The binding site on antibiotic biosynthesis monooxygenase from Rouxiella aceris mixes hydrophobic side chains with lysines and acidic residues across helix, loop and strand. A binder, here an antibody Fv, must cover the nonpolar surface while leaving charged groups solvated or paired. All structures and binding effects below are computed estimates, presumably reasonable but not measured.

Target sequence: MEVRIVAPLTVKPEFVEEVTQTLLTIVAASREELGCLQYDLHREIGSSNSFIFYERWRSEEAVAQHEDTEHFKHFVSQLEGKLEKIEIKKMKVLA

Starting design: VH: QVQLVESGGGVVQPGRSLRLSCAASGFDIKLYSMHWVRQAPGKGLEWVAIIIALIDTTYYADSVKGRFTISRDNSKNTLHLQMNSLRAEDTAIYYCARNNPENKSSYNSYALGVWGQGTTVTVSS VL: QSVLTQPPSVSEAPRQRVTISCSGSSSKFGGLAINWYQQFPGKAPKLLIYYNNKRPSGVSDRFSGSKSGTSASLAISGLQSEDEAYYYCAAWDSSLNEMVFGGGTKLTVL

In silico complex, binder last:
């Protein structure tokens, strides 16, 4: 069953340039995973430091495999301490 | 004024369970990897468990795998350690600690920059 | 199991310089970033050095760290009686997903 993820995050202003590159890198790596159907990064309109990931994955197993990749572990390590806020919402399609 | 305050320690018999809590203030606990570290009387520091920043991934020291569970309640900004099947060798002061990857650097060495004062667990008959 | 080895104790006179060593296996140590902690009796540990040689805000420049090959060192210059404490090296091993502490070194200022 397909899993969708919406993950808004707010970056500490002093890290915006650095973190933006980190976010673009995880997009590229994640799109190469067989279980990844869509992986988009957005900047919130009207903000310099608020971003939103929208992701579609083939299954819950595909999400678990993604979270176990070296590129994802490295990504999490690079973000630690540089965010003001993050939410991760895993969703099932109802309609 | 970043602060960590542990609670829930006590004296219990072997085989029993105990749940430790760590109340965090001055930061959002979800944004940092959080650890438990313990110290037996007269001994050195021993790492126990981590819950990784941003996600729910956890890792444990071999000595506690299958018996201890680290978790966090983001709504209450609290870290927990559920300790089951306690043994005498689990007797220690238990510290809650936050990863503080850097002040003004992008390096993350999993340095523990914020520590609580600890809560004591004694497992004895 | 601990892969970081420290001497159990070191001692030195006031105002002198002391080093505390931390060593590990030749196959893994080069990839580890070493952190150092100070612990006074009855107190929680305090971070002194992170990522081999970086000092957090508020830590005196009398404390310095270095790493080479299979060994790392914490150096303390201008020794003072209030430096008497236990000192621990530590590292995160990403291949095993675990943190390892050295056994600790008791520093005595004579």
């Amino acid at each position: 069953m397909e899993v969708r993820i919406v993950a808004p995050l707010t970056v500490k202003p002093e890290f915006v340039e650095e973190v933006t590159q980190t976010l673009l890198t995880i997009v590229a790596a994640s799109r190469e995973e067989l279980g990844c159907l869509q992986y988009d990064l957005h900047r919130e309109i009207g903000s310099s430091n608020s971003f939103i990931f929208y992701e579609r994955w083939r299954s819950e197993e595909a999400v678990a495999q993604h979270e176990d990749t070296e590129h994802f572990k490295h990504f999490v390590s690079q973000l630690e301490g540089k965010l003001e806020k993050i939410e991760i919402k895993k969703m099932k399609v109802l309609a | 004024q970043v602060q960590l305050v542990e609670s829930g320690g006590g004296v219990v018999q072997p085989g029993r369970s105990l749940r430790l809590s760590c109340a965090a203030s001055g930061f959002d606990i979800k944004l940092y990897s959080m650890h438990w570290v313990r110290q037996a009387p007269g001994k050195g520091l021993e790492w126990v468990a981590i819950i990784i920043a941003l996600i729910d991934t956890t890792y444990y020291a071999d000595s506690v795998k299958g018996r201890f569970t680290i978790s966090r309640d983001n709504s209450k900004n609290t870290l927990h350690l559920q300790m089951n099947s306690l043994r005498a060798e689990d007797t220690a002061i238990y510290y809650c600690a936050r990863n503080n990857p850097e002040n003004k650097s992008s390096y993350n060495s999993y340095a523990l920059g914020v520590w609580g004062q600890g809560t004591t667990v004694t497992v004895s008959s | 199991q601990s892969v970081l080895t420290q001497p159990p104790s070191v001692s030195e006179a006031p105002r002198q310089r002391v080093t505390i060593s931390c060593s590990g296996s030749s196959s893994k140590f080069g990839g580890l970033a070493i952190n150092w902690y100070q612990q006074f009796p009855g107190k929680a540990p305090k971070l002194l050095i992170y990522y081999n040689n970086k000092r957090p805000s508020g830590v005196s420049d009398r404390f310095s760290g270095s790493k080479s090959g299979t060994s790392a060192s914490l150096a303390i210059s201008g020794l003072q009686s209030e430096d008497e404490a236990y000192y621990y090296c530590a590292a995160w091993d990403s291949s095993l997903n675990e943190m390892v502490f050295g056994g600790g070194t008791k520093l005595t200022v004579l």

H: and L: mark the binder's heavy and light chains, and unprefixed residues belong to the target. Numbering is sequential along each chain.

Initially, H:Ser33, H:Asn99 and H:Asn108 hydrogen-bond to Glu80 in a target loop. H:Lys30 and H:Leu31 lie along the adjoining strand, while H:Leu54 and H:Ile55 meet hydrophobic residues. This design is the first running best.

## Step 1

With H:Lys30Gly/H:Leu31Ile/H:Ser33Tyr in CDR-H1, predicted binding drops. H:Gly30 loses Ile86, and H:Ile31 trades Glu84 and Lys85 for a backbone hydrogen bond with Gly81. H:Tyr33 rests against Val76 and Glu80 but keeps only the backbone bond of serine's two to Glu80. The pose shifts and H:Asn108 also releases Glu80, suggesting that the ring crowds this polar cluster.

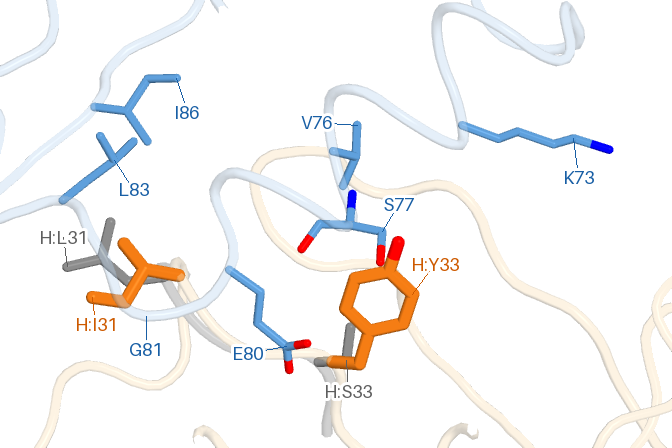
H:Leu31Ile/H:Ser33Tyr near Val76, Glu80 and Gly81, with old side chains gray, new ones orange and target residues blue. In every panel, a dashed line is a polar contact in that particular model; only those that persist from model to model count as bonds in the text.

## Step 2

The H:Ser33Asn/H:Ile52Pro/H:Ala53Leu variant's predicted affinity sinks far below the running best. Previously, H:Ser33 and H:Ala53 both met Glu80, and H:Ile52 grazed Val76. No reliable pose emerges, so crowding of Glu80 and distortion of CDR-H2 by proline remain conjectures.

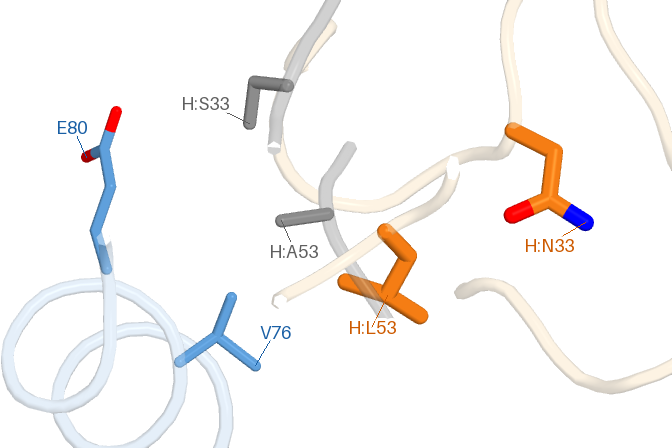
H:Ala53Leu/H:Ser33Asn beside Val76 and Glu80.

## Step 3

Against the running best, H:Tyr59Met/H:Ser106Pro loses heavily on modelled binding. H:Tyr59 in CDR-H2 only brushed Lys73, as H:Ser106 in CDR-H3 did Glu18 and Lys82. Such marginal contacts do not explain the loss, and the variant's placement is uncertain.

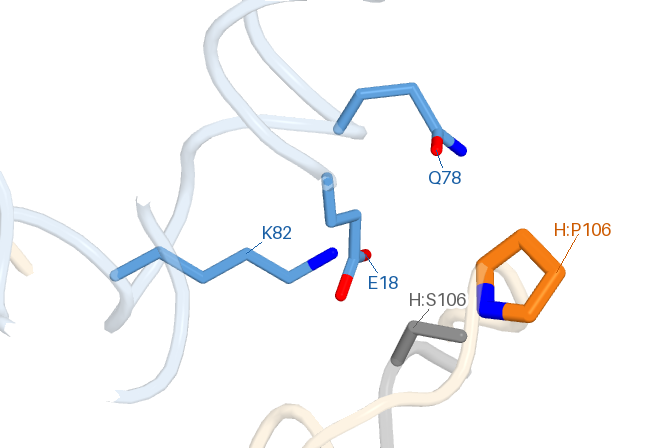
H:Ser106Pro with Glu18, Gln78 and Lys82.

## Step 4

With H:Tyr32Asn/H:Asn99Arg/H:Pro101Ser, computed binding drops sharply. The original tyrosine hydrogen-bonds to Lys12, and both CDR-H3 residues engage Glu80. Arginine could in principle pair with glutamate but may be too long for this spot; there is no dependable pose to check.

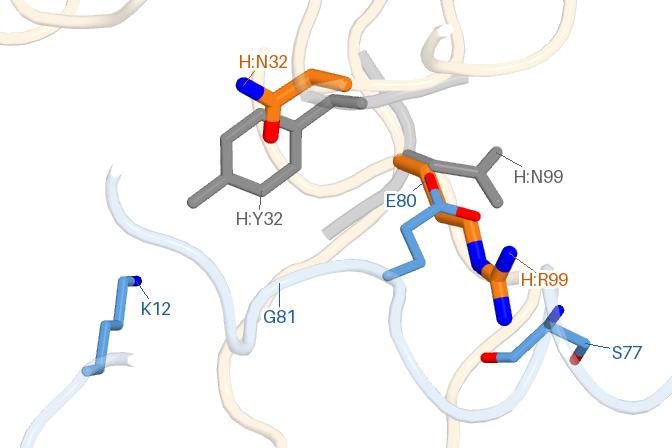
H:Asn99Arg/H:Tyr32Asn near Lys12 and Glu80, with the variant laid onto the earlier pose.

## Step 5

The H:Lys30Arg/H:Tyr32Phe/H:Tyr110Ala variant's affinity is expected to fall far below the running best. H:Lys30 had lain against Ile86, and H:Tyr110 had skimmed Ser77. Phenylalanine lacks a hydroxyl to offer Lys12, and alanine may leave CDR-H3 less supported, but the new contacts are unresolved.

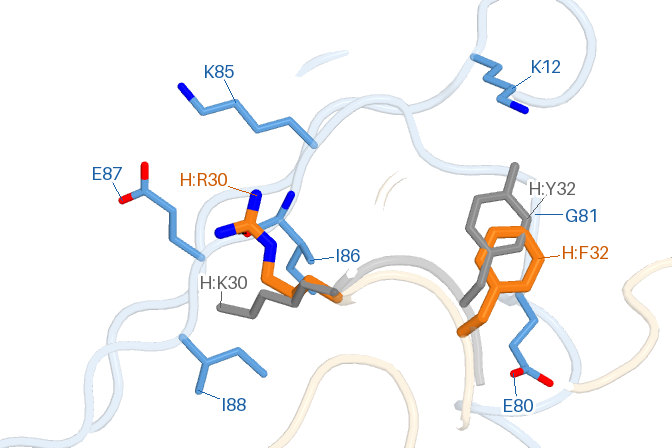
H:Tyr32Phe/H:Lys30Arg with Lys12, Gly81 and Ile86.

## Step 6

Against the running best, H:Leu31Ala/H:Ile55Val/H:Pro101Ser loses on predicted binding. H:Ala31 makes only glancing contacts where leucine covered Leu83, Glu84 and Lys85, and H:Leu54 slips off Leu83. H:Val55 retains Phe72, H:Ser101 bonds to the Glu80 backbone, and H:Asp28 reaches the strand. Lost nonpolar packing plausibly outweighs the gains.

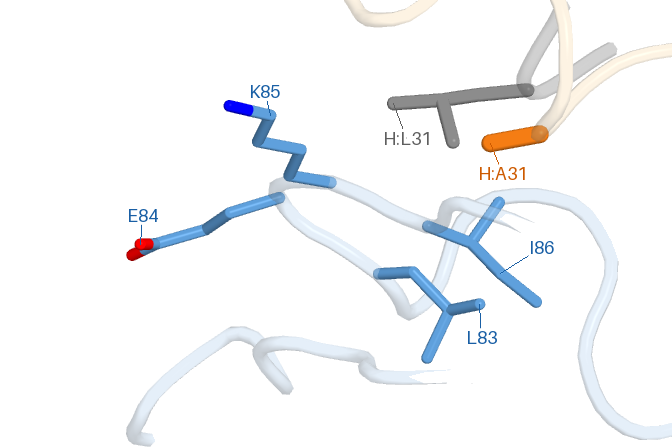
H:Leu31Ala beside Leu83, Glu84 and Lys85.

## Step 7

With H:Leu54Gly/H:Pro101Thr/H:Asn103Gly, modelled binding drops. H:Thr101 and H:Gly103 gain backbone hydrogen bonds to Lys82, but H:Gly54 abandons Leu79 and Leu83, and H:Asn108 loses its bond to Glu80. Extra polar contacts from CDR-H3 apparently cannot repay uncovering the hydrophobic patch.

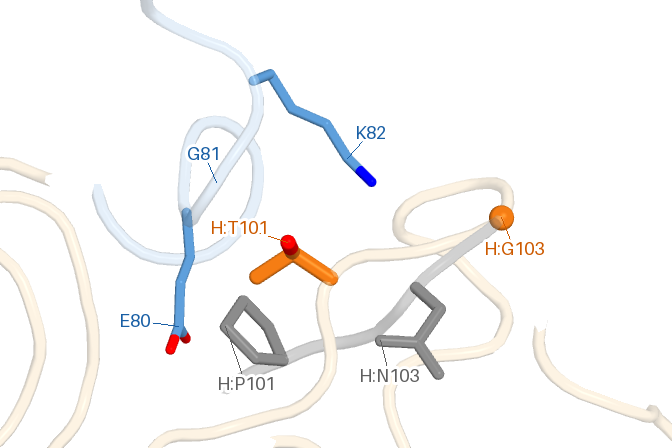
H:Pro101Thr/H:Asn103Gly beside Glu80, Gly81 and Lys82.

## Step 8

The H:Leu54Asn/H:Tyr110His variant's computed affinity sinks below the running best. H:Asn54 meets Ile86 instead of Leu79 and Leu83, and H:His110 makes no lasting contact. Although L:Asn97 gains a bond to Lys73, the amide at H:54 probably suits its nonpolar surroundings poorly.

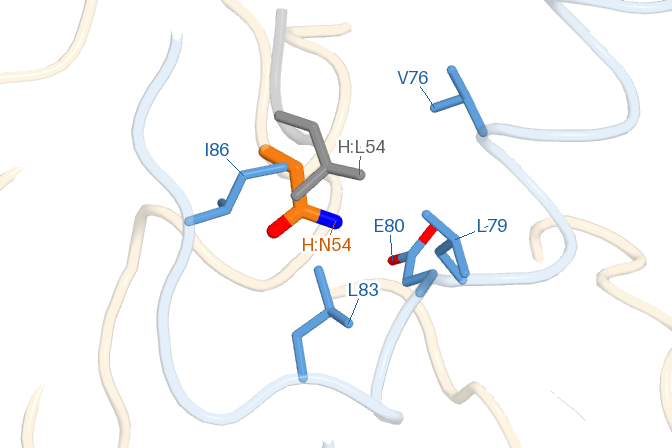
H:Leu54Asn among Leu79, Leu83 and Ile86.

## Step 9

Against the running best, H:Leu31Asn/H:Ile55Arg/H:Asn108Tyr is predicted to lose badly on binding. Polar groups replace the hydrophobic partners of Leu83 and Phe72, and a bulky ring replaces a hydrogen-bond partner of Glu80. Any of these could contribute, and no trustworthy pose distinguishes them.

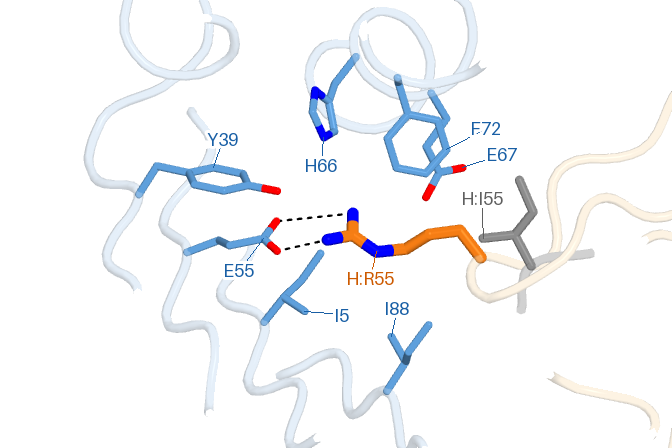
H:Ile55Arg with Glu67, Phe72 and Ile88.

## Step 10

With H:Leu31Phe/H:Ser33Gly/H:Leu54Val, predicted binding falls steeply. Glycine removes the hydroxyl that bonded to Glu80, valine has less reach toward Leu79 and Leu83, and phenylalanine adds bulk beside the strand. These are possible causes only, since the bound arrangement is unsettled.

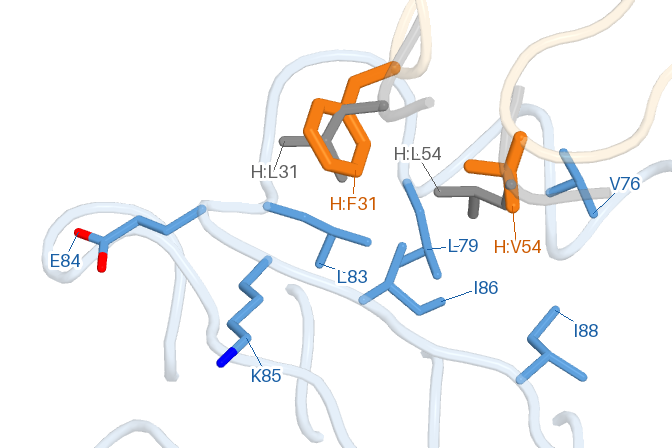
H:Leu31Phe/H:Leu54Val near Leu79, Leu83 and Lys85.

## Step 11

The H:Lys30Asn/H:Tyr32Ile/H:Pro101Arg variant's modelled affinity falls below the running best. Packing against Ile86, Gly81 and Glu80 fades to faint contact, and the tyrosine's bond to Lys12 disappears. H:Arg101 sits near Lys12, where like charges may repel.

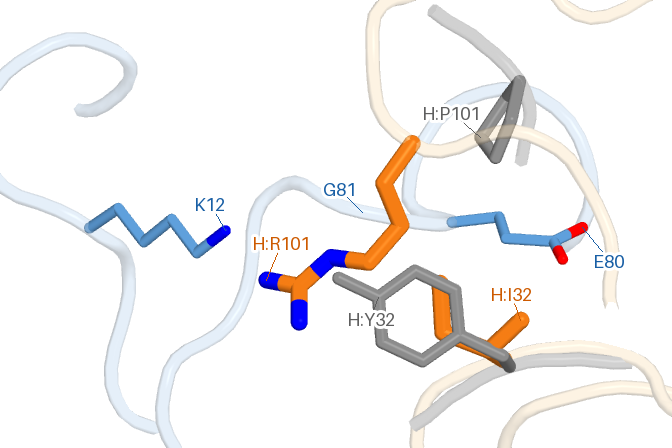
H:Pro101Arg/H:Tyr32Ile near Lys12, Glu80 and Gly81, with the old binder laid onto the new pose.

## Step 12

Against the running best, H:Ser33Thr/H:Leu54Phe/H:Pro101Val wins on predicted binding. H:Phe54 keeps Leu79 and Leu83 and adds Val76, Glu80 and Ile86. H:Thr33 preserves both bonds to Glu80, and H:Val101 extends onto Gly81, although H:Asn108 loses its Glu80 bond. Fuller hydrophobic coverage would fit the losses seen with glycine, asparagine and valine at H:54, but no replacement is tested alone. All three carry forward.

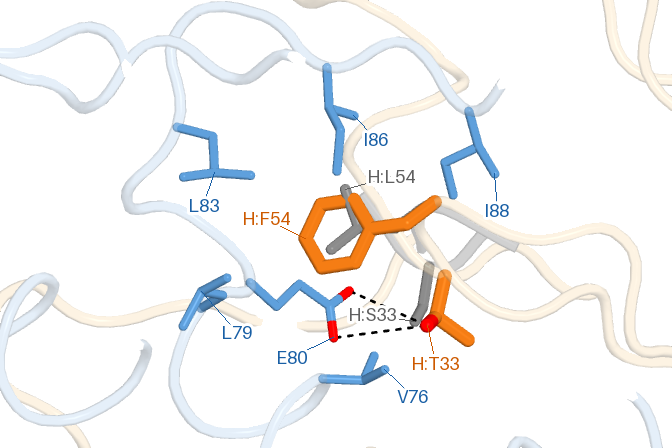
H:Leu54Phe/H:Ser33Thr with Val76, Leu79, Glu80, Leu83 and Ile86.

## Step 13

With H:Ile55Val/H:Lys104Arg, computed binding rises. H:Val55 keeps isoleucine's contacts with Glu67 and Phe72. In CDR-H3, where lysine merely grazed Phe15, H:Arg104 hydrogen-bonds to the Ser77 backbone. That bond may account for the gain, though the pair is not separated, and both are retained.

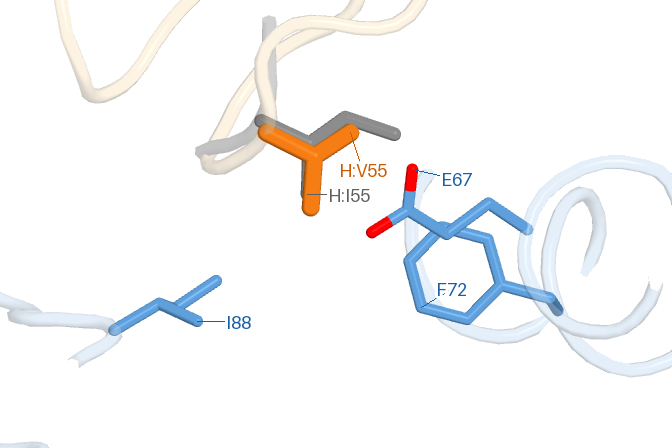
H:Ile55Val beside Glu67, Phe72 and Ile88.

## Step 14

The H:Lys30Gln/L:Leu32Tyr/L:Asn97Asp variant's predicted affinity rises above the running best. H:Gln30 exchanges packing against Ile86 for a hydrogen bond to its backbone. In CDR-L3, L:Asp97 turns a hydrogen bond with Lys73 into a salt bridge, while L:Tyr32 in CDR-L1 stays off the target like its predecessor. The two polar pairings are the likeliest contributors, and all three replacements carry forward.

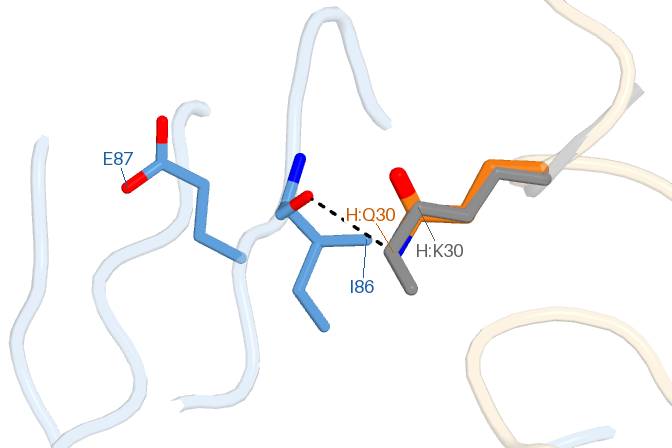
H:Lys30Gln beside Ile86 and Glu87.

## Step 15

Against the running best, H:Ile29Val/H:Ser105Lys/L:Leu96Ile roughly ties on modelled binding. None of these positions held the target before, and only H:Lys105 now brushes it, at Glu18. H:Leu31 loses contact with Leu83 and Ile86 without evident cost. The running best is unchanged.

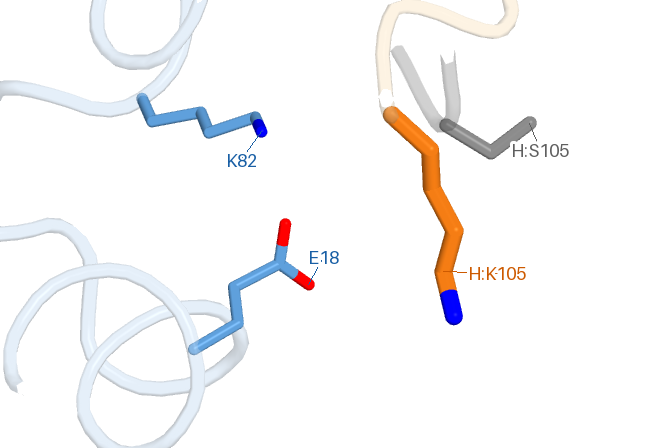
H:Ser105Lys near Glu18 and Lys82.

## Step 16

With H:Leu31Phe/H:Thr57His, predicted binding drops sharply. H:Phe31 adds Glu84 to leucine's contacts, and H:His57 in CDR-H2 hydrogen-bonds to Glu67, which threonine scarcely reached. Elsewhere, H:Ile52 leaves Val76 and H:Val101 leaves Gly81. The larger rings may disturb the fit, but the contacts do not explain so large a loss. Neither is kept.

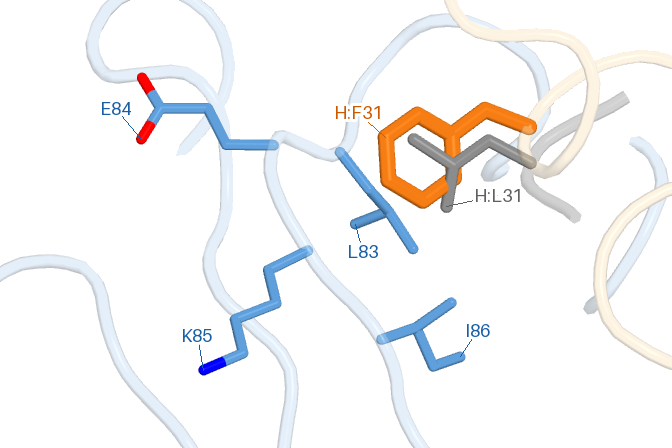
H:Leu31Phe along Leu83, Glu84, Lys85 and Ile86.

## What the predictions favor

The best design comes from step 14 and is predicted to bind far better than the start, with a confidently modelled interface. It carries H:Lys30Gln/H:Ser33Thr/H:Leu54Phe/H:Ile55Val/H:Pro101Val/H:Lys104Arg/L:Leu32Tyr/L:Asn97Asp.

Final design: VH: QVQLVESGGGVVQPGRSLRLSCAASGFDIQLYTMHWVRQAPGKGLEWVAIIIAFVDTTYYADSVKGRFTISRDNSKNTLHLQMNSLRAEDTAIYYCARNNVENRSSYNSYALGVWGQGTTVTVSS VL: QSVLTQPPSVSEAPRQRVTISCSGSSSKFGGYAINWYQQFPGKAPKLLIYYNNKRPSGVSDRFSGSKSGTSASLAISGLQSEDEAYYYCAAWDSSLDEMVFGGGTKLTVL

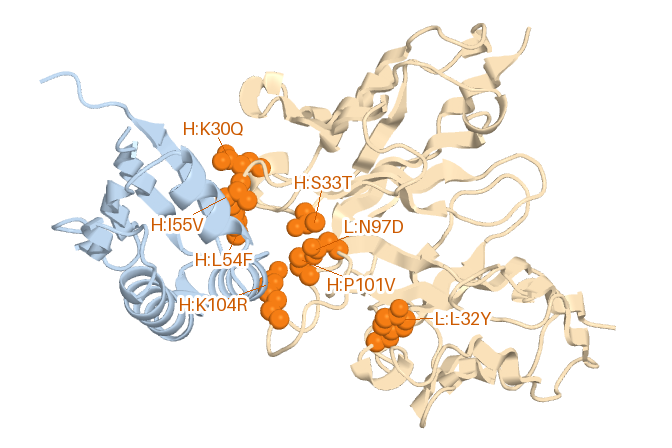
The final complex, with the target pale blue, the binder pale orange and side chains that differ from the start as orange spheres.

Because replacements always come in groups, preferences at single positions are inferences. The predictions favor enclosing Glu80 with compact hydrogen-bonding residues, H:Thr33 and H:Asn99, flanked by small nonpolar ones, H:Ala53 and H:Val101. They favor an aromatic ring at H:54 over Val76, Leu79, Leu83 and Ile86, supported by aliphatic side chains: H:Leu31 on the strand, H:Ile52 on Val76 and H:Val55 on Phe72. H:Tyr32 covers Gly81.

Around this core, the favored partners are polar: H:Gln30 for the Ile86 backbone, H:Tyr59 for Asp68 and acidic L:Asp97 for Lys73. The bond from H:Arg104 is not among the final steady contacts, so its role is less certain.

The predictions disfavor combinations that put small or polar residues at H:54, remove the compact hydroxyl side chain at H:33, replace H:Leu31 or H:Tyr32, or introduce proline at H:52 or H:106 or arginine at H:55, H:99 or H:101.